User: The target is a flagellar brake protein from Oceanospirillaceae, possibly one domain of it.

Target sequence: MHEMEASSEMLLESHFIWHEIRVGDLITLEANLEDDGLLLLSHDRPYQVLAKLDLAPGNQVFVVQSDITGDLVYVHPFLVASYDNSPDPSPVM

Starting antibody Fv, with heavy (HC) and light (LC) chains each numbered sequentially: VH: QVQLQESGPGLVKPSETLSLTCTVSGHSVSDNSWHWVRQAPGKGLEWLGVIGVGGLTRYNTPFTSRLTISVDTSKNQFSLKLSSVTAADTAVYYCARSRKKSFPHWGQGTLVTVSS VL: EIVLTQSPDFQSVTPKEKVTITCRASQSVGKNLHWYQQKPDQSPKLLIKHASTLQSGIPSRFSGSGSGTDFTLTINSLEAEDAATYYCQQSYGTRSTFGQGTKLEIK

In silico complex, binder last:
Amino acid sequence: MHEMEASSEMLLESHFIWHEIRVGDLITLEANLEDDGLLLLSHDRPYQVLAKLDLAPGNQVFVVQSDITGDLVYVHPFLVASYDNSPDPSPVM
Amino acid sequence: QVQLQESGPGLVKPSETLSLTCTVSGHSVSDNSWHWVRQAPGKGLEWLGVIGVGGLTRYNTPFTSRLTISVDTSKNQFSLKLSSVTAADTAVYYCARSRKKSFPHWGQGTLVTVSS
Amino acid sequence: EIVLTQSPDFQSVTPKEKVTITCRASQSVGKNLHWYQQKPDQSPKLLIKHASTLQSGIPSRFSGSGSGTDFTLTINSLEAEDAATYYCQQSYGTRSTFGQGTKLEIK
Repeated sequence: MHEMEASSEMLLESHFIWHEIRVGDLITLEANLEDDGLLLLSHDRPYQVLAKLDLAPGNQVFVVQSDITGDLVYVHPFLVASYDNSPDPSPVM
Repeated sequence: QVQLQESGPGLVKPSETLSLTCTVSGHSVSDNSWHWVRQAPGKGLEWLGVIGVGGLTRYNTPFTSRLTISVDTSKNQFSLKLSSVTAADTAVYYCARSRKKSFPHWGQGTLVTVSS
Repeated sequence: EIVLTQSPDFQSVTPKEKVTITCRASQSVGKNLHWYQQKPDQSPKLLIKHASTLQSGIPSRFSGSGSGTDFTLTINSLEAEDAATYYCQQSYGTRSTFGQGTKLEIK
């Protein structure tokens, strides 16, 4: 029951985030993303969303480029710690 | 330059629907996430919900059955409807704009009193 | 739901003193923790975003620290205008919550 509720909540959150973030927006991650011990994406810097892919129901991803390897990396929306979905107008007054 | 202004009735009868509108200037309502937050007299801030760029909403759990947030792009506004209100819904209601998930821009707030 | 618990609820403070307010989250929120100041009859004002980043226009006597579950707002050398209620806000995922608030008064 608890795990099912967490899965459902994760899907709803992922769906919201995926729709809110646009190509070109900056995202940051909750933690480093590694593959077999190789660092691909660091939690301490932002990444620009290069594409959004709707691969299958429940499998929507962002595409970013690793600053370490140069490879394209899929990021599930649930892994996004923060994002900015529009430029902030300068309030110079 | 982004400014937010709440508007709506200051008095609502119990069991009726509380309805508020936030008018946004200096930015398109379709290009951001917009929030409602309330504060009962003498109490803390309570996040109610958000409407995002895709038109999708997320609500604070106690409000999921009573709360609707919507957008009117032609008027550059977003709105709150809270059904079946009681005296516990008496509060100052704020609209807010999120940037990187924090709230740098707030309306002035509007007091809504639920009373017969 | 992620619950934020602030400490203390109230504090009476002498000007020029260092003030520390804490916020504990019921589960990790990473750095998705923000601080607000609210004076009577005013809207909340963003002070610190993402645990430690000072918002533009906020005096440097305000600072924030922490990650995960334990966060601190510090006011170095309190000024009279800092008498207010302070709130933490978590923004992990798409649902937000606020702490219950910490009221600071001047002695």

Model: All structures and binding outcomes here are computed predictions, not laboratory measurements.

User: What does the first step, LC Tyr92→Leu in CDR-L3, do?

Model: It is predicted to be tolerated, and the start remains the running best. Neither version is placed reliably on the target, so contacts cannot say what losing the aromatic ring changes.

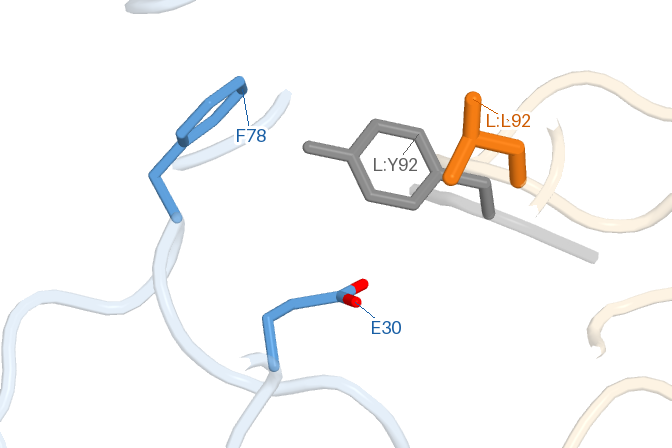
LC Tyr92→Leu, with the old side chain gray, the new one orange, and target Glu30 and Phe78 blue. The close-ups each come from a single predicted structure, whose polar contacts are dashed; the text goes by what most predictions agree on, which may be fewer bonds.

User: What about HC Asn32→Gln in CDR-H1 with LC Val29→His in CDR-L1?

Model: The pair ranks about the same and is not kept. HC Gln32 only grazes target Pro87, as LC His29 does target Glu30.

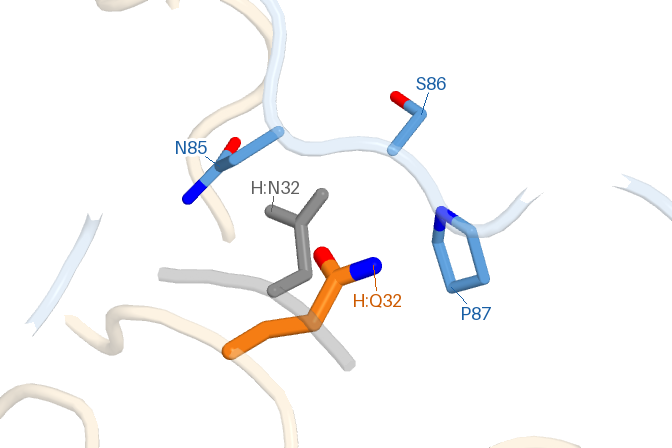
HC Asn32→Gln beside target Asn85, Ser86 and Pro87.

User: And HC Gly26→Asp in CDR-H1 with HC Lys100→Ser in CDR-H3?

Model: Predicted affinity is higher, making this the running best. The binder now has a credible pose, in which HC Ser100 hydrogen-bonds to target Asp84 and the Asn85 backbone. HC Asp26 makes no consistent contact. A short hydroxyl side chain may suit this polar stretch better than a long lysine, though neither edit is tested alone.

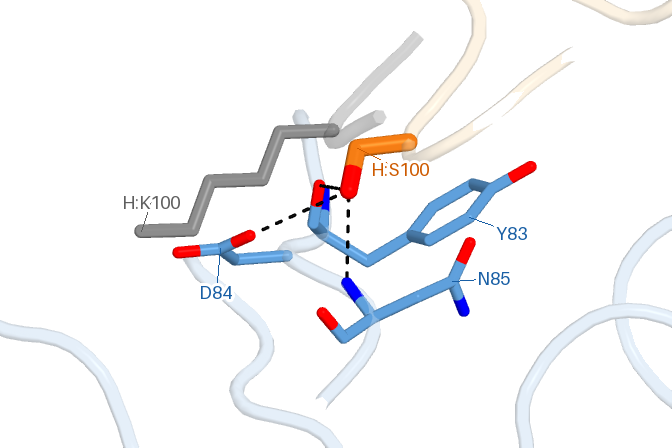
HC Lys100→Ser with target Tyr83, Asp84 and Asn85.

User: How do HC Asp31→Asn in CDR-H1 and LC Arg95→Ser in CDR-L3 fare?

Model: They are predicted to be severely damaging. Beforehand, the HC Asp31 backbone hydrogen-bonds to target Arg22, and LC Arg95 forms a salt bridge with target Glu9. With both charges removed, the pose becomes uncertain, and either edit could be responsible.

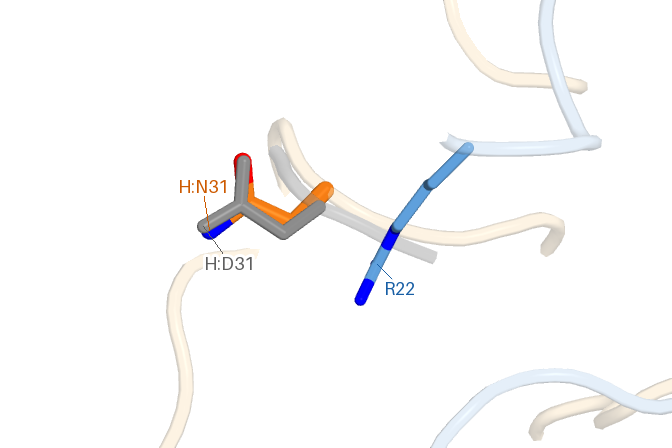
HC Asp31→Asn with target Arg22.

User: What follows from HC His27→Tyr in CDR-H1 and HC Val53→Asn in CDR-H2?

Model: Predicted affinity is essentially unchanged, so neither is kept. HC Tyr27 rests against target Asp88, which histidine only brushes. HC Asn53 retains valine's packing on target His19 and adds hydrogen bonds with His19 and Glu20, while HC Asp26 reaches target Pro91. Extra contacts need not improve a design.

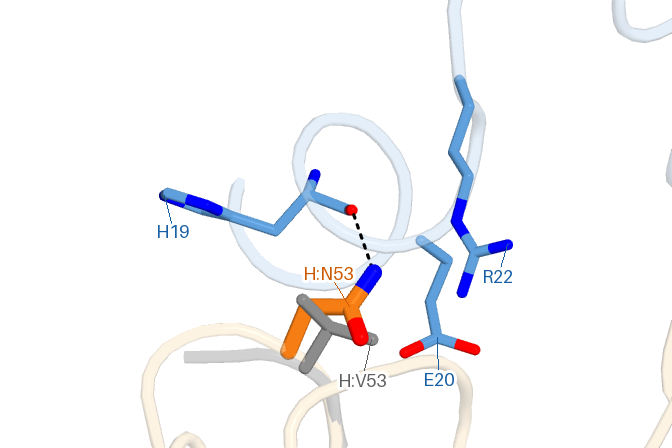
HC Val53→Asn near target His19, Glu20 and Arg22.

User: What about HC Ser33→Tyr alone, in CDR-H1?

Model: It ranks far lower. The serine hydrogen-bonds to target Glu20, whereas tyrosine leaves no dependable pose. Both carry a hydroxyl, so the ring's bulk is the likely problem.

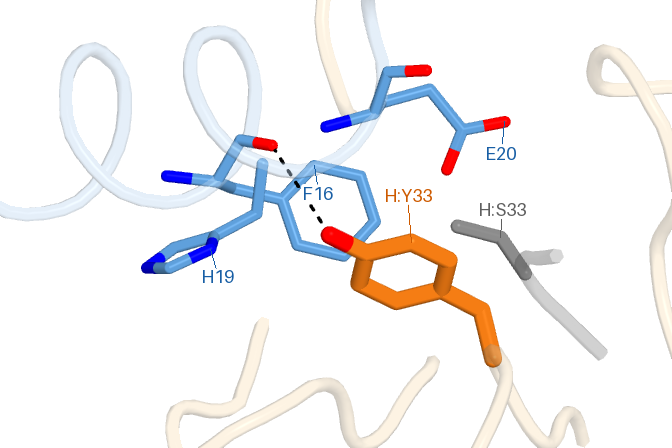
HC Ser33→Tyr with target Phe16, His19 and Glu20.

User: And HC Arg99→Gly in CDR-H3 with LC Thr94→Phe in CDR-L3?

Model: The predicted effect is negative. HC Arg99 normally pairs with target Asp88 and hydrogen-bonds to the Ser86 backbone, while LC Thr94 nestles against Glu13, Phe16 and Ile17 on a target helix. The variant cannot be placed confidently. Lost charge pairing, crowding at the helix, or both could explain it.

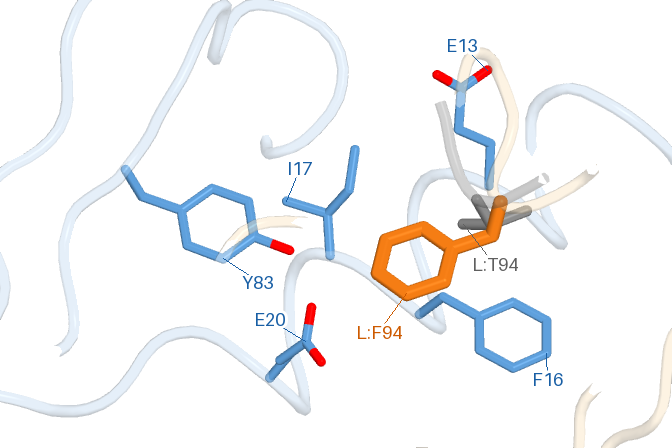
LC Thr94→Phe among target Glu13, Phe16, Ile17, Glu20 and Tyr83.

User: The next step pairs HC His27→Phe with LC Gly93→Arg in CDR-L3. What happens?

Model: This is expected to enhance affinity and becomes the running best. Where glycine skims target Glu13 and Ile17, LC Arg93 forms a salt bridge with target Glu30, lies against Phe78 and hydrogen-bonds to the Phe78 and Val80 backbones. HC Phe27, like histidine, hardly meets target Asp88. The contacts point to arginine's reach and charged tip, although its contribution is not isolated.

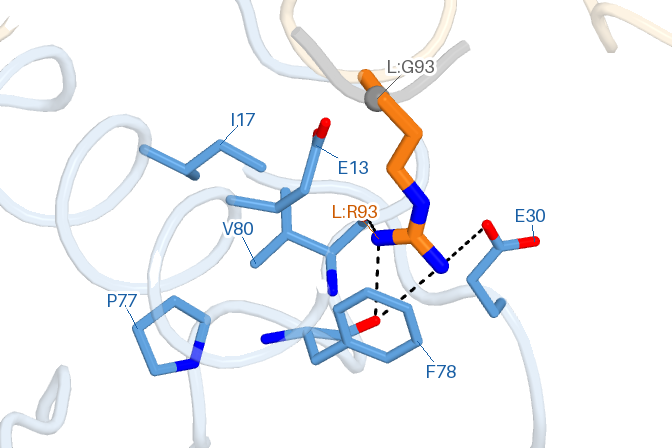
LC Gly93→Arg with target Glu13, Ile17, Glu30, Pro77, Phe78 and Val80.

User: What does HC Val53→Pro do?

Model: It is predicted to be advantageous and is carried forward. Valine leans on target His19, while proline covers both His19 and Glu20. HC Lys101 also gains a salt bridge with target Glu20. The compact, rigid ring may settle CDR-H2 against the helix.

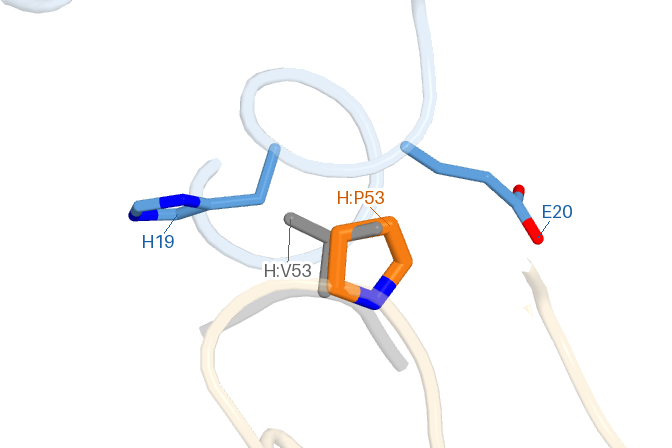
HC Val53→Pro beside target His19 and Glu20.

User: How about HC Ser33→Val with HC Arg99→Gly?

Model: Predicted affinity is lower. HC Val33 still touches target Glu20 but lacks the hydroxyl to hydrogen-bond with it. HC Gly99 gives up the links to target Ser86 and Asp88 and scarcely reaches Asn85. HC Phe27 and HC Arg97 also lose contact with target Asp88. Both edits remove polar interactions, so both may contribute.

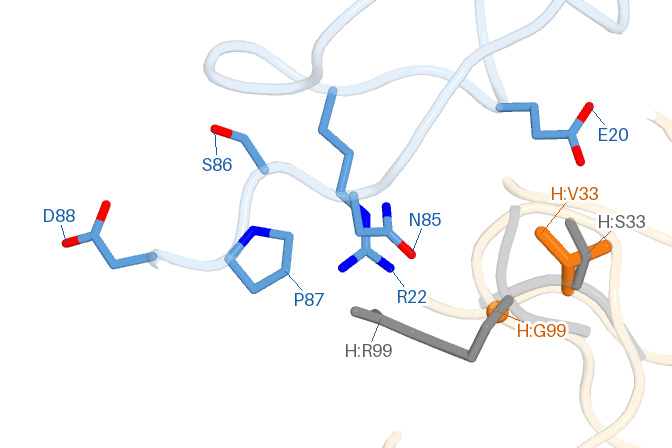
HC Arg99→Gly and HC Ser33→Val with target Glu20, Arg22 and Asn85 through Asp88.

User: And HC Pro53→His?

Model: It ranks lower than the running best. Histidine hydrogen-bonds to the target Glu20 backbone, but its packing shifts from His19 toward Arg22. HC Lys101 loses its bridge to target Glu20, and HC Asn32 its hydrogen bond to target Arg22. The larger ring seems to unsettle its neighbors.

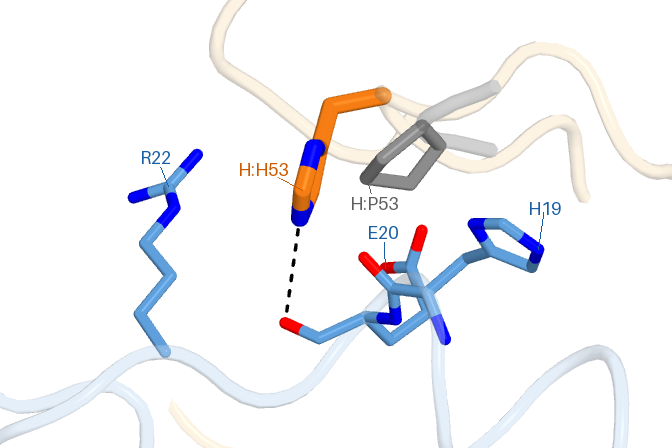
HC Pro53→His with target His19, Glu20 and Arg22.

User: What comes of HC Asp31→Glu with LC Thr94→Asn?

Model: The predicted effect is strongly negative. HC Glu31 loses the backbone hydrogen bond to target Arg22. LC Asn94 still meets target Glu13 and Phe16, but drops threonine's hydrogen bond to Glu13 and its contact with Ile17. New packing between HC Ser100 and target Tyr83 does not compensate. Both edits are chemically mild, suggesting that exact shape matters at one site or both.

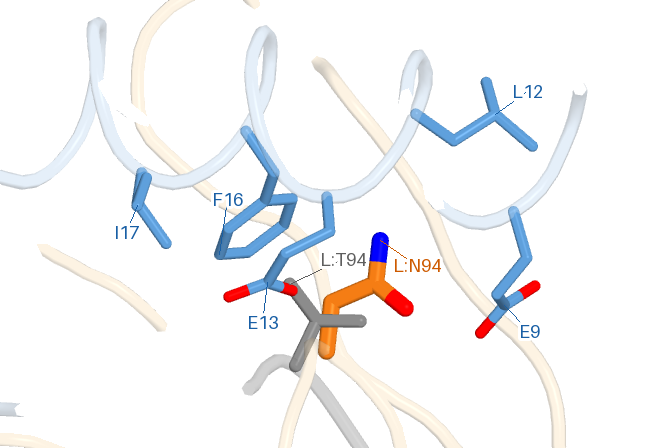
LC Thr94→Asn with target Glu9, Leu12, Glu13, Phe16 and Ile17.

User: What about HC Leu56→Trp in CDR-H2 with HC Ser100→Ile?

Model: They are expected to reduce affinity sharply. HC Leu56 fits against target His15, Phe16 and His19, where tryptophan may be too large. Isoleucine lacks the hydroxyl that HC Ser100 offers target Asp84 and Asn85. No reliable pose emerges, so both explanations are tentative.

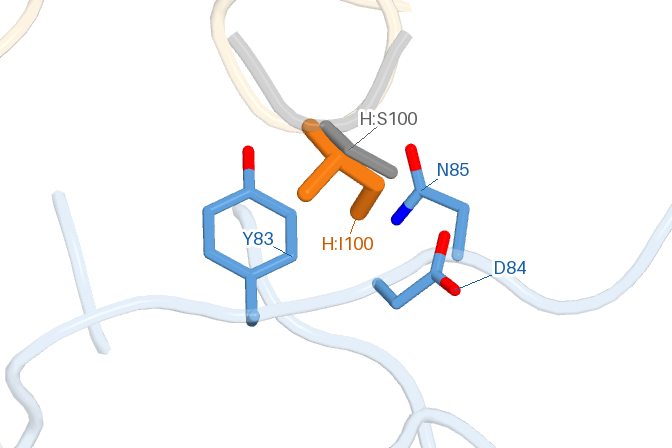
HC Ser100→Ile, overlaid on the earlier design's pose, with target Tyr83, Asp84 and Asn85.

User: And HC Ser100→Lys with LC Arg93→Tyr?

Model: This step ranks much lower, and its placement is uncertain. Restoring lysine removes the serine that bonds to target Asp84 and Asn85, and tyrosine cannot reproduce arginine's salt bridge with target Glu30. Their separate costs are unknown.

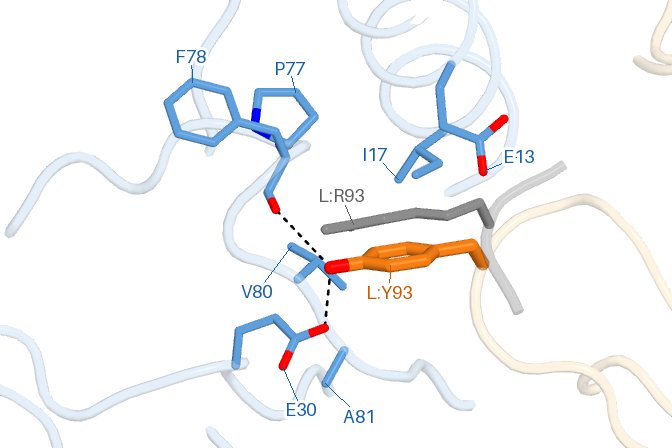
LC Arg93→Tyr with target residues including Glu13, Glu30, Phe78 and Val80.

User: How does HC Pro53→Glu fare?

Model: It is predicted to be damaging. Glutamate gains a salt bridge with target Arg22 but forfeits proline's packing on His19 and Glu20, and HC Asn32 again loses its bond to target Arg22. A close fit appears to matter more here than charge pairing.

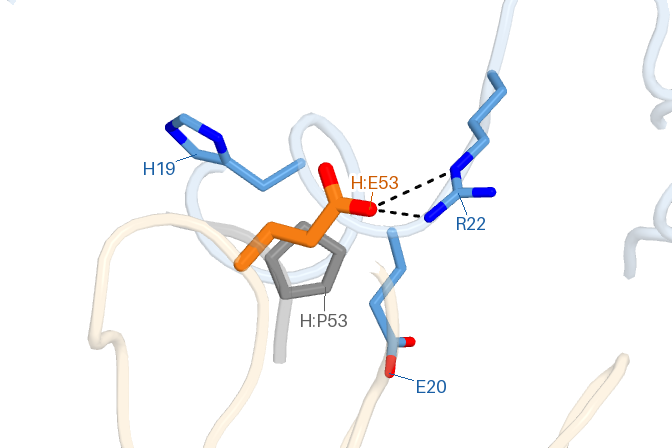
HC Pro53→Glu near target His19, Glu20 and Arg22.

User: What about HC Phe27→His with LC Arg95→His?

Model: Predicted affinity is higher, and both edits join the running best. The contacts do not explain why. Packing on target Asp88 fades to a light touch with HC His27, LC His95 only brushes target Glu9 where arginine forms a salt bridge, and HC Arg58 loses its bridge to target Glu13.

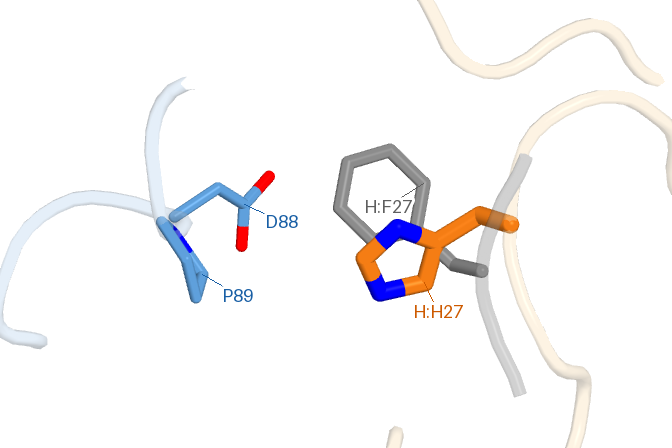
HC Phe27→His beside target Asp88 and Pro89.

User: Which design is best overall?

Model: That last one, which ranks far higher than the start. It carries HC Gly26→Asp, HC Val53→Pro, HC Lys100→Ser, LC Gly93→Arg and LC Arg95→His, with HC position 27 back at its starting histidine.

Its sequence: VH: QVQLQESGPGLVKPSETLSLTCTVSDHSVSDNSWHWVRQAPGKGLEWLGVIGPGGLTRYNTPFTSRLTISVDTSKNQFSLKLSSVTAADTAVYYCARSRSKSFPHWGQGTLVTVSS VL: EIVLTQSPDFQSVTPKEKVTITCRASQSVGKNLHWYQQKPDQSPKLLIKHASTLQSGIPSRFSGSGSGTDFTLTINSLEAEDAATYYCQQSYRTHSTFGQGTKLEIK

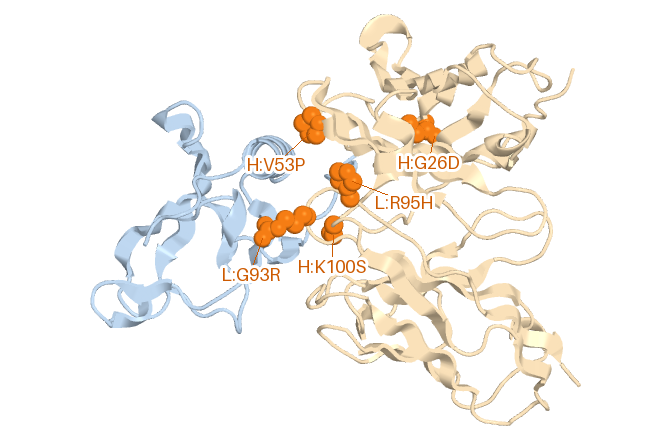
The final complex, with the target pale blue, the binder pale orange and side chains that differ from the start as orange spheres.

User: What does this target want from a binder?

Model: The predictions favor close packing along the target helix from Glu13 to Glu20, using compact HC Pro53, aliphatic HC Val50 and HC Leu56, and short, branched LC Thr94. They also favor small hydroxyl side chains, with HC Ser33 facing target Glu20 and HC Ser100 facing target Asp84 and Asn85.

Around these, positive side chains meet the target's acids: LC Arg93 pairs with Glu30, HC Arg97 and HC Arg99 with Asp88, HC Lys101 with Glu20, HC Arg58 with Glu9, and LC Lys49 with Asp84.

The predictions argue against a bulky ring at HC position 33 and against histidine or glutamate in place of HC Pro53. Replacing HC Asp31, HC Leu56, HC Arg99, HC Ser100, LC Arg93 or LC Thr94 also looks risky, though that evidence comes from paired edits. A new salt bridge is not favored for its own sake when it costs packing or neighboring bonds.